Mutations in a minibinder against a Rhizobiaceae nucleotide-binding protein

The target is a nucleotide-binding protein from Rhizobiaceae.

Target sequence: MDSIVKAAEPPRSAAPADGIRLEASRDKESGKGVFPRIRASSPVADRYEPIMLSPEATIYSFTVIHPNPKSGLKPFALVYADFAEDVRVFGRLALAEGERPRIGAPVRVTTAPDATDVNKDYLFVVAEENVQ

Starting binder sequence: MLTIKVSGGFKIEFSSNAKSPSEALDMLKKYIAQELSRSPDPEDKKELKKDFEEAIKELKKFVKEQKEKEKQ

A model of the two together, with the target as the first chain:
């Protein structure tokens, strides 16, 4: 019988996001990318080749949601982020207190420690900029 | 930047390269769809939809008004 599915303990909650990469596909005919990766079970899977996206992206556009202050929830942002692989991905951007997103700002991909599917449970956070 | 304030003090601020209310509406719809797919509990799904229903309605109205102006 199959092994019992155990709660894997990949305790990466505090780790840097260097090992977290979103997975996309590239259309072999057009060269255009799509996110998320086309599943191998898809009837069109042969048309695509899987690619790993860069760990960082840049903000193309954003919308800041300000929940009702009485809820106790903090503001957060929704973004379209552009990856170097020419793939645009929608996601949530966590904001530090007082932080505001900026068009063109770098963001990094991360996940919650209990994530089971990075392409479903990913989150963006602001990445450091090199201000030289 | 465009800001829409809805009932209960909930507000949405927009900024995009196109500065389009349609893009903000699309983003909000995608967010709600993602959150709904992550929640297994029908009661949580109902609450989430209710929390954002008025914002969606107001954004749709705003998008419609903008499209009417573009036809002039």
């Amino acid at each position: 019988m199959d092994s019992i599915v155990k709660a894997a303990e990949p305790p990466r909650s505090a780790a840097p996001a260097d090992g977290i990469r979103l997975e996309a596909s590239r259309d072999k005919e057009s060269g255009k990318g799509v996110f998320p990766r086309i599943r191998a079970s898809s009837p069109v899977a042969d048309r695509y080749e899987p690619i790993m996206l860069s760990p960082e992206a840049t903000i193309y556009s954003f919308t800041v949601i300000h929940p009702n202050p009485k809820s106790g929830l903090k503001p957060f942002a929704l973004v379209y982020a552009d990856f170097a692989e020419d793939v645009r991905v929608f996601g949530r951007l966590a904001l530090a207190e007082g932080e505001r997103p900026r068009i063109g700002a770098p963001v990094r991909v991360t996940t919650a420690p209990d994530a089971t599917d990075v392409n479903k449970d990913y989150l963006f956070v602001v990445a450091e900029e090199n201000v030289q | 930047m465009l800001t829409i304030k809805v009932s209960g003090g909930f507000k949405i601020e927009f900024s995009s390269n196109a500065k389009s209310p349609s893009e903000a509406l699309d983003m909000l719809k995608k967010y709600i769809a993602q959150e709904l797919s992550r929640s297994p509990d029908p009661e949580d799904k109902k609450e989430l939809k209710k929390d954002f229903e008025e914002a969606i309605k107001e954004l749709k109205k705003f998008v419609k008004e903008q499209k009417e102006k573009e036809k002039q």

All structures and changes in binding described here are computed predictions, not measurements.

The first design puts asparagine in place of the binder's Asp26, which sits in the first helix and hydrogen bonds to the target's Tyr80. The prediction flags this mutation as probably neutral for affinity. Asn26 makes no lasting contact, and the binder's Glu23 also slips off that tyrosine, while its Phe10 gains a contact with the target's Asn68. The hydrogen bond appears dispensable. The starting binder remains the parent, the best design so far and the one from which the next is made.

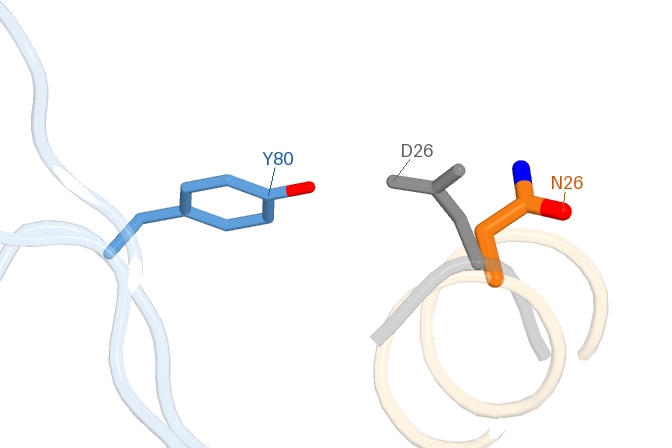
Asparagine in place of Asp26 near the target's Tyr80, with the old side chain gray, the new one orange and target residues blue. In every panel, a dashed line is a polar contact in that particular model; the text counts only contacts that most of the models share.

The next design repeats asparagine in place of Asp26 and adds leucine in place of Ile12, a residue of the binder's second strand that rests against the target's Ile65. The pair leaves predicted binding essentially unchanged. Leu12 keeps the same partner, as might be expected of an equally large hydrophobic side chain, and the hydrogen bond from position 26 is again lost. Neither mutation is kept.

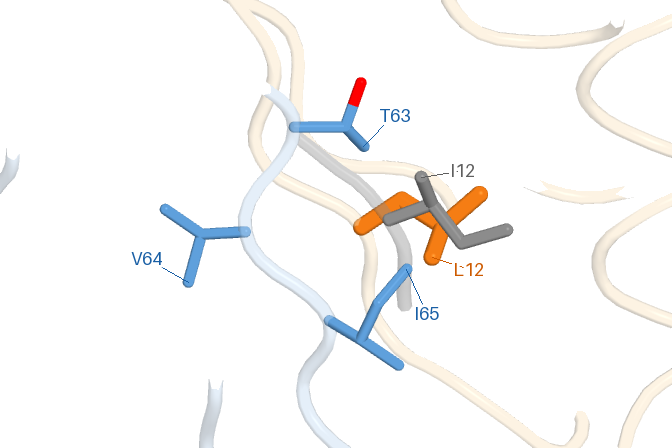
Leucine in place of Ile12, beside the target's Thr63, Val64 and Ile65.

Further along that strand, leucine goes in place of Ser15, which lies against the target's Phe62 and shares a backbone hydrogen bond with it. So edited, the binder is expected to bind about as strongly as before. Leu15 still touches Phe62, and the binder's Ala24 meets the target's Thr63, but the backbone bond is no longer seen. These gains and losses may cancel, and the parent stays.

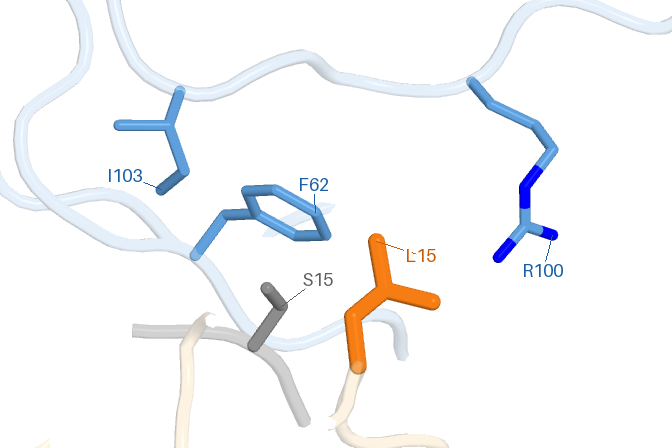
Leucine in place of Ser15, with the target's Phe62, Arg100 and Ile103.

Aspartate in place of Glu13 is combined with asparagine in place of Met27. Glu13 pairs its backbone with the target's Val64 and hydrogen bonds to the target's His66. Met27 reaches from the first helix into a largely hydrophobic patch formed by the target's Ser61, Phe62, Leu78, Val79, Tyr80 and Phe90. All told, the variant is predicted to bind far more weakly, and it is dropped. No reliable bound arrangement emerges. Aspartate may be too short to reach the histidine, and a polar amide is a poor match for the patch, but their effects cannot be separated.

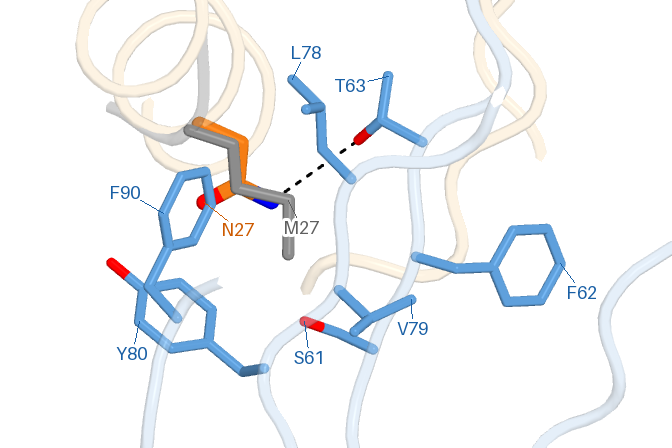
Asparagine in place of Met27, among target residues including Leu78, Tyr80 and Phe90.

Another design has lysine in place of Met1, valine in place of Met27 and histidine in place of Phe52. Met1 makes no lasting target contact, Met27 occupies the patch just described, and Phe52, in the second helix, only grazes the target's Ile65. The prediction signals a large loss of affinity, so the parent stands. The model cannot place this binder with confidence. Valine is hydrophobic but probably lacks methionine's reach, and histidine at 52 could also disturb the binder's own core.

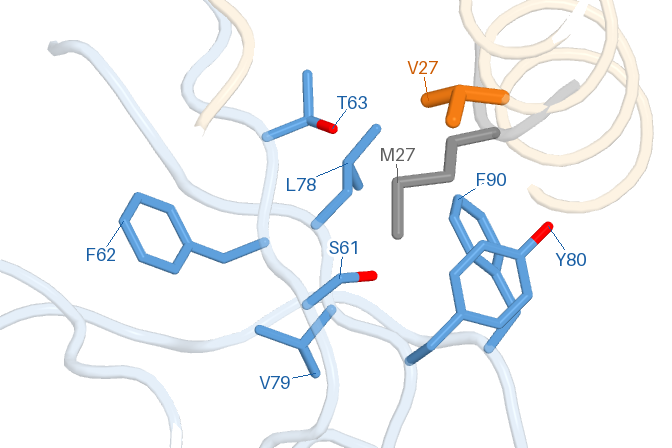
Valine in place of Met27, facing target residues including Phe62, Leu78 and Phe90.

Isoleucine in place of Met27 comes next, with aspartate in place of Tyr31, which lies one helical turn beyond the methionine and leans on the target's Phe76 and Leu78. These mutations weaken predicted binding and are discarded. The position of the binder is again uncertain. Plausibly, a branched side chain fits poorly at 27, while a carboxylate at 31 is costly to bury against nonpolar residues.

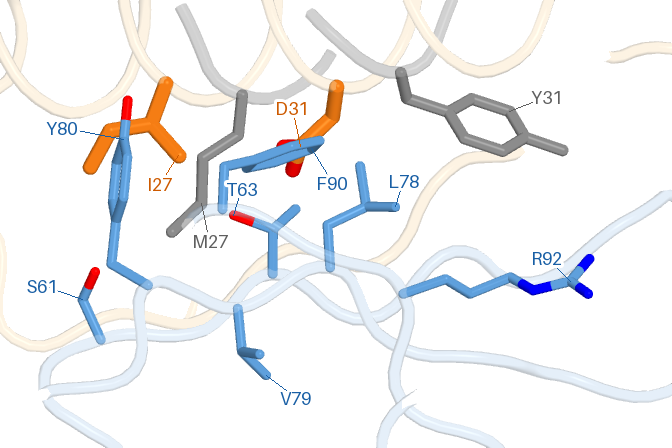
Isoleucine in place of Met27 and aspartate in place of Tyr31, laid onto the parent's pose near the target's Leu78, Tyr80 and Phe90.

The following design carries glutamate in place of Lys11, lysine in place of Ile12 and histidine in place of Tyr31. Lys11 lies against the target's His66 and pairs with its backbone, Ile12 touches the target's Ile65, and Tyr31 covers the target's Phe76 and Leu78. With these changes, the binder is expected to bind much less strongly, and none is kept. There is no dependable complex to inspect. A charge at 12 and a smaller, more polar ring at 31 could each spoil a hydrophobic contact.

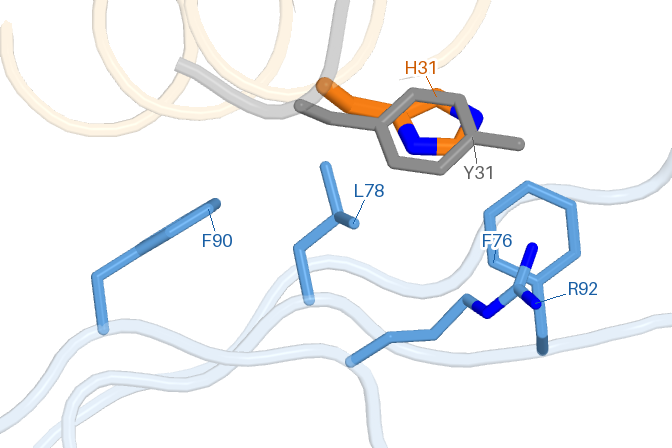
Histidine in place of Tyr31, near the target's Phe76, Leu78, Phe90 and Arg92.

Isoleucine in place of Phe10 is tried with lysine in place of Glu23 and tyrosine in place of Lys30. On the target, Phe10 touches Ile65 and Pro67; Glu23 hydrogen bonds to Ser61 and touches Tyr60 and Tyr80; and Lys30 hydrogen bonds to Tyr80 and lies along Phe90. Overall, the variant binds more weakly in the prediction and is set aside. Its binding mode is unresolved. Reversing the charge at 23 removes a hydrogen bond acceptor, which is one possible cause among the three changes.

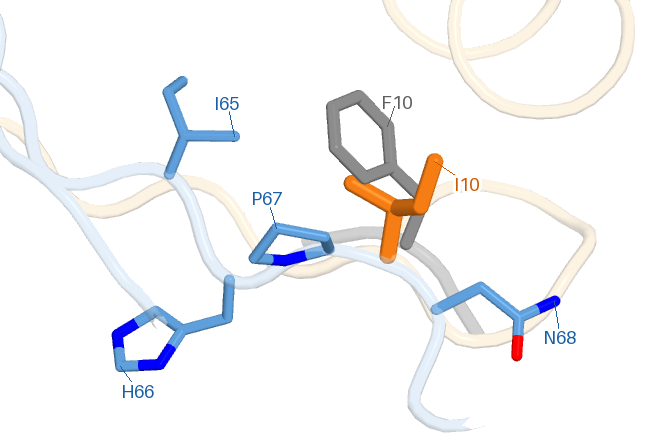
Isoleucine in place of Phe10, beside the target's Ile65, His66, Pro67 and Asn68.

Tyrosine in place of Asp26 and phenylalanine in place of Lys30 change two helix residues that both hydrogen bond to the target's Tyr80. The computed result points to a loss of affinity, and the parent is retained. No trustworthy pose is found. Losing the bond from 26 was tolerated earlier, so the likelier causes are the loss of the lysine or crowding by the new rings.

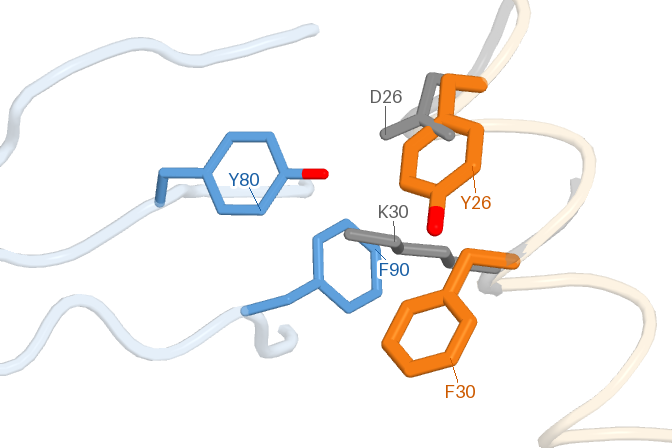
Phenylalanine in place of Lys30 and tyrosine in place of Asp26, near the target's Tyr80 and Phe90.

Glutamate in place of Lys11, the partner of the target's His66, now comes with methionine in place of Asn17, a loop residue touching the target's Tyr60. The combination makes little difference to predicted binding and is not carried forward. Glu11 preserves the lysine's contacts, and Met17 trades Tyr60 for the target's Ile103. The binder's Tyr31 also reaches the target's Phe90, and its Gln34 hydrogen bonds to the target's Tyr122. Since glutamate is tolerated at 11 here, the earlier loss involving it more likely arose at 12 or 31.

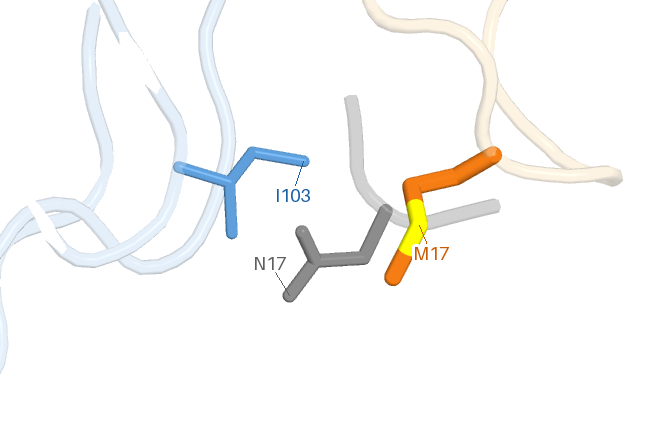
Methionine in place of Asn17 near the target's Ile103, with the old binder laid onto the new pose.

Asparagine in place of Gly8 is paired with arginine in place of Lys11. The loop glycine makes a backbone hydrogen bond to the target's Asn68, and the lysine lies along the target's His66. Edited this way, the binder is predicted to bind more strongly, and it becomes the parent. Asn8 keeps the backbone bond, while Arg11 holds the strand pairing and adds a hydrogen bond to His66. The binder's Ala24 and Leu28 also settle against the target's Thr63 and Ile65, respectively. Arginine's long reach and multiple donors offer a reasonable explanation, though neither mutation is tested alone.

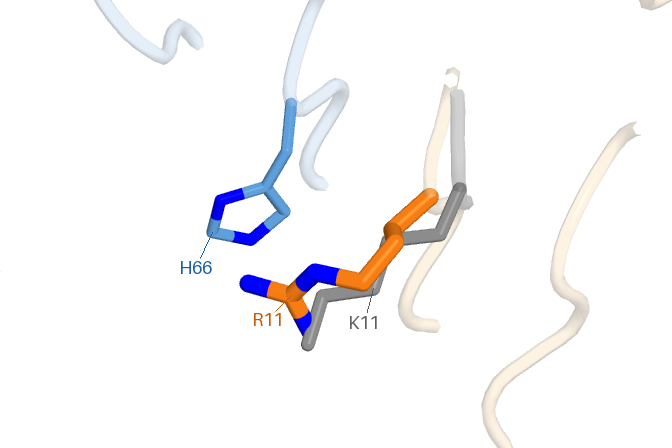
Arginine in place of Lys11, next to the target's His66.

This parent then receives alanine in place of Arg11, with its hydrogen bond to the target's His66, and alanine in place of Gln34, which touches the target's Phe90 from the first helix. Taken together, the variant is computed to bind more weakly and is dropped. Ala11 retains backbone pairing and some contact with His66 but cannot make the extra hydrogen bond, and Ala34 falls short of the target. Side-chain length probably matters at one or both positions.

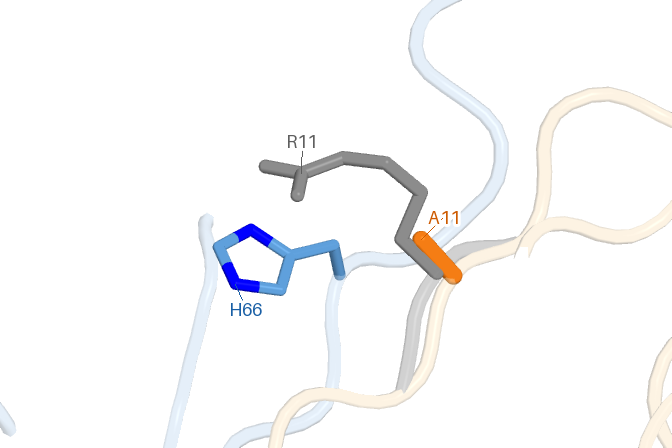
Alanine in place of Arg11, next to the target's His66.

Another design combines serine in place of Phe10, leucine in place of Ala24 and phenylalanine in place of Gln34. In the parent, Phe10 covers the target's Ile65, Pro67 and Asn68, Ala24 touches its Thr63, and Gln34 its Phe90. The prediction indicates a drop in affinity, so the parent stays. Ser10 hydrogen bonds to the backbone of Asn68 but leaves Ile65, Leu24 loses touch with the target, and Phe34 adds the target's Leu78. The binder's Asn17 engages the target's Tyr60, yet its Arg11 and Glu23 lose their side-chain hydrogen bonds and its Leu28 loses contact. The local gains seem to come at the expense of the overall fit.

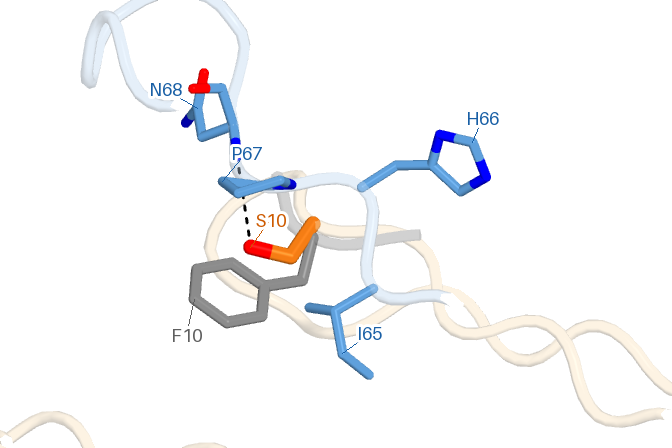
Serine in place of Phe10, beside the target's Ile65, His66, Pro67 and Asn68.

Proline in place of Asn17 alters a loop residue that has no lasting target contact in the current parent. The mutation strengthens predicted binding, and this design becomes the parent. Pro17 nestles against the target's Tyr60 and Ile103, although the binder's Ala24 leaves the target's Thr63. The compact nonpolar ring suits these neighbors and may also stiffen the loop between strand and helix. That could explain why flexible methionine, tried earlier alongside another mutation, brought no gain.

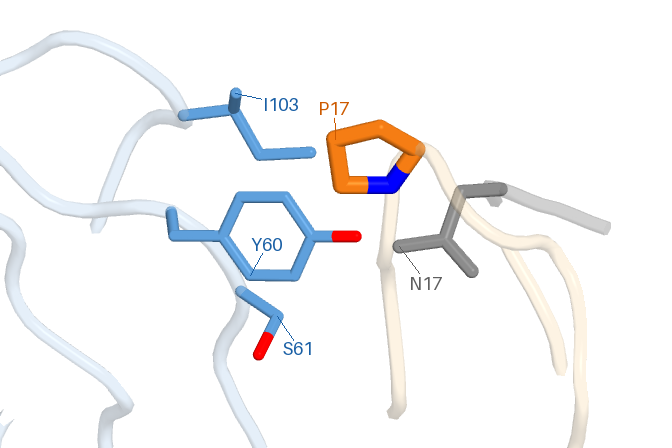
Proline in place of Asn17, with the target's Tyr60, Ser61 and Ile103.

In the second helix, tyrosine goes in place of Asp51, which makes no lasting contact with the target. With this mutation, the binder is expected to bind far less strongly, and it is not kept. Tyr51 hydrogen bonds to the target's Ser71 and touches its Leu73, and the binder's Phe14 and Ala24 meet the target's Thr63. However, Pro17 loses both its partners, and the binder's Leu28 leaves the target's Ile65. The new ring may tip the binder out of its seat, although the contacts do not fully explain so large a loss.

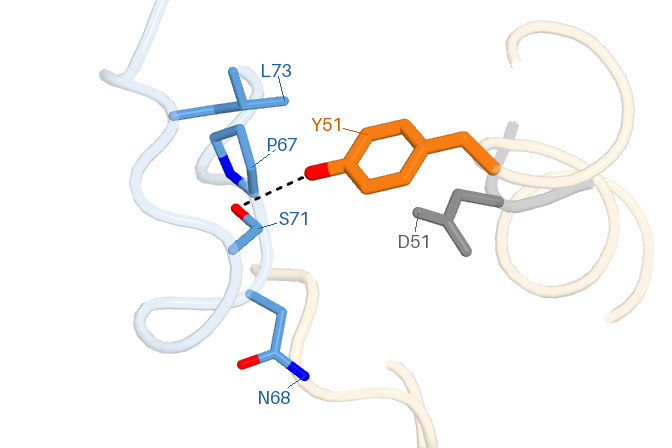
Tyrosine in place of Asp51, near the target's Pro67, Asn68, Ser71 and Leu73.

Aspartate in place of Glu23 shortens a side chain that hydrogen bonds to the target's Ser61 and touches its Tyr80. On balance, the variant is predicted to bind no differently, and the parent remains. Asp23 preserves both interactions, though the binder's Ile12 drifts from the target's Ile65. A carboxylate of either length apparently serves here.

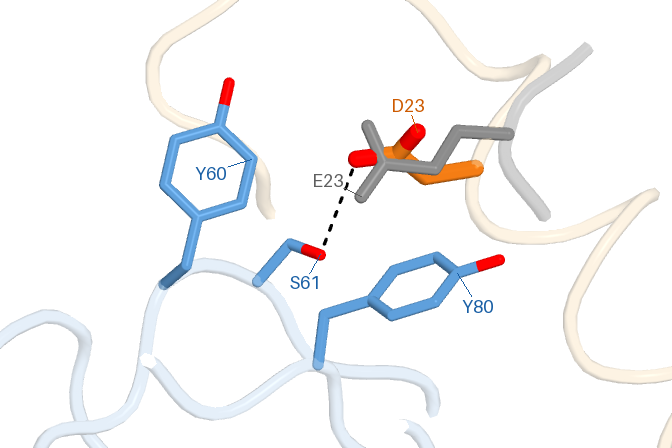
Aspartate in place of Glu23, with the target's Tyr60, Ser61 and Tyr80.

Isoleucine in place of Met27 is now tried alone, in the patch lined by the target's Ser61, Phe62, Leu78, Val79, Tyr80 and Phe90. The prediction flags a large loss of affinity, and methionine stays. Ile27 reaches only Tyr80 and Phe90. Despite a few new contacts along the binder's strand and loop, its Glu23 lets go of the target and its Asn8 loses its backbone hydrogen bond. This design isolates position 27: hydrophobicity is not enough, and the site probably needs a long, unbranched chain. That reading also fits the earlier losses with asparagine, valine and isoleucine there.

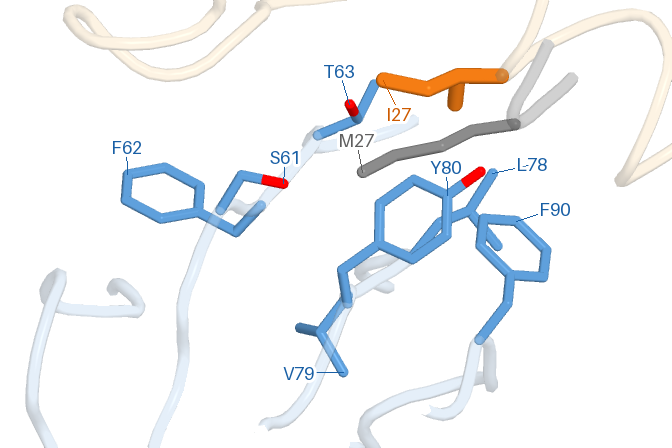
Isoleucine in place of Met27, among target residues including Ser61, Phe62, Leu78, Tyr80 and Phe90.

Methionine in place of Phe10 is joined by glutamate in place of Ser15 and arginine in place of Lys30. On the target, Phe10 touches Ile65 and Pro67, Ser15 pairs with Phe62, and Lys30 engages Tyr80 and Phe90. The three mutations together improve predicted binding and are kept. Met10 lies against Pro67 and Asn68, Glu15 keeps the backbone pairing while extending to the target's Ile103, and Arg30 preserves the lysine's interactions. Long, flexible side chains may follow this surface better, but no single mutation can be credited.

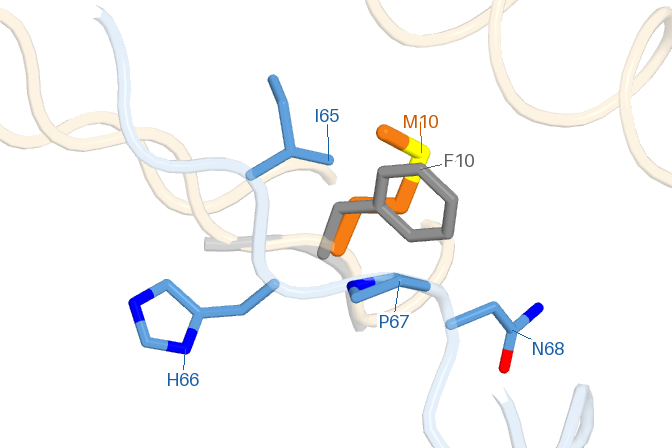
Methionine in place of Phe10, beside the target's Ile65, His66, Pro67 and Asn68.

This last design is the best overall, with a confidently modelled interface and predicted binding far stronger than at the start. It carries the new residues Asn8, Met10, Arg11, Glu15, Pro17 and Arg30. Its unchanged Glu13 and Arg38 form salt bridges with the target's Arg100 and Asp121, respectively.

Final binder sequence: MLTIKVSNGMRIEFESPAKSPSEALDMLKRYIAQELSRSPDPEDKKELKKDFEEAIKELKKFVKEQKEKEKQ

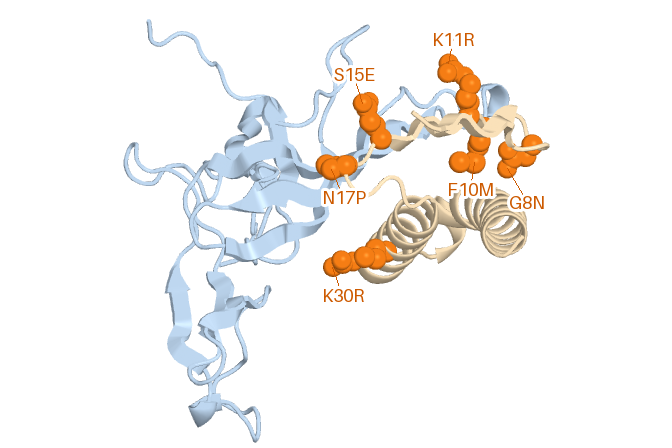
The whole final complex, with the target pale blue, the binder pale orange and the side chains that differ from the start as orange spheres.

The predictions favor a binder that grips this target with a strand and a helix. Binder positions 11, 13 and 15 pair their backbones with the target's His66, Val64 and Phe62. Long polar side chains suit them, with arginine at 11 and glutamate at 13 hydrogen bonding to the histidine. At one end of the strand, methionine or phenylalanine at 10 covers the target's Pro67, and at the other, proline at 17 fits against its Tyr60 and Ile103.

On the helix, the clearest preference is for methionine at 27, in the patch around the target's Leu78, Tyr80 and Phe90. Supporting it in the favored designs are an acid at 23 for the target's Ser61, arginine or lysine at 30 for its Tyr80, tyrosine at 31 for its Phe76 and Leu78, and glutamine at 34 for its Phe90. The predictions argue against shorter or branched residues at 27 and against tyrosine at 51, despite the contacts it adds. Less certainly, because these mutations came in combinations, they disfavor a positive charge at 12 or 23, aromatic rings at 30, and smaller polar residues at 31.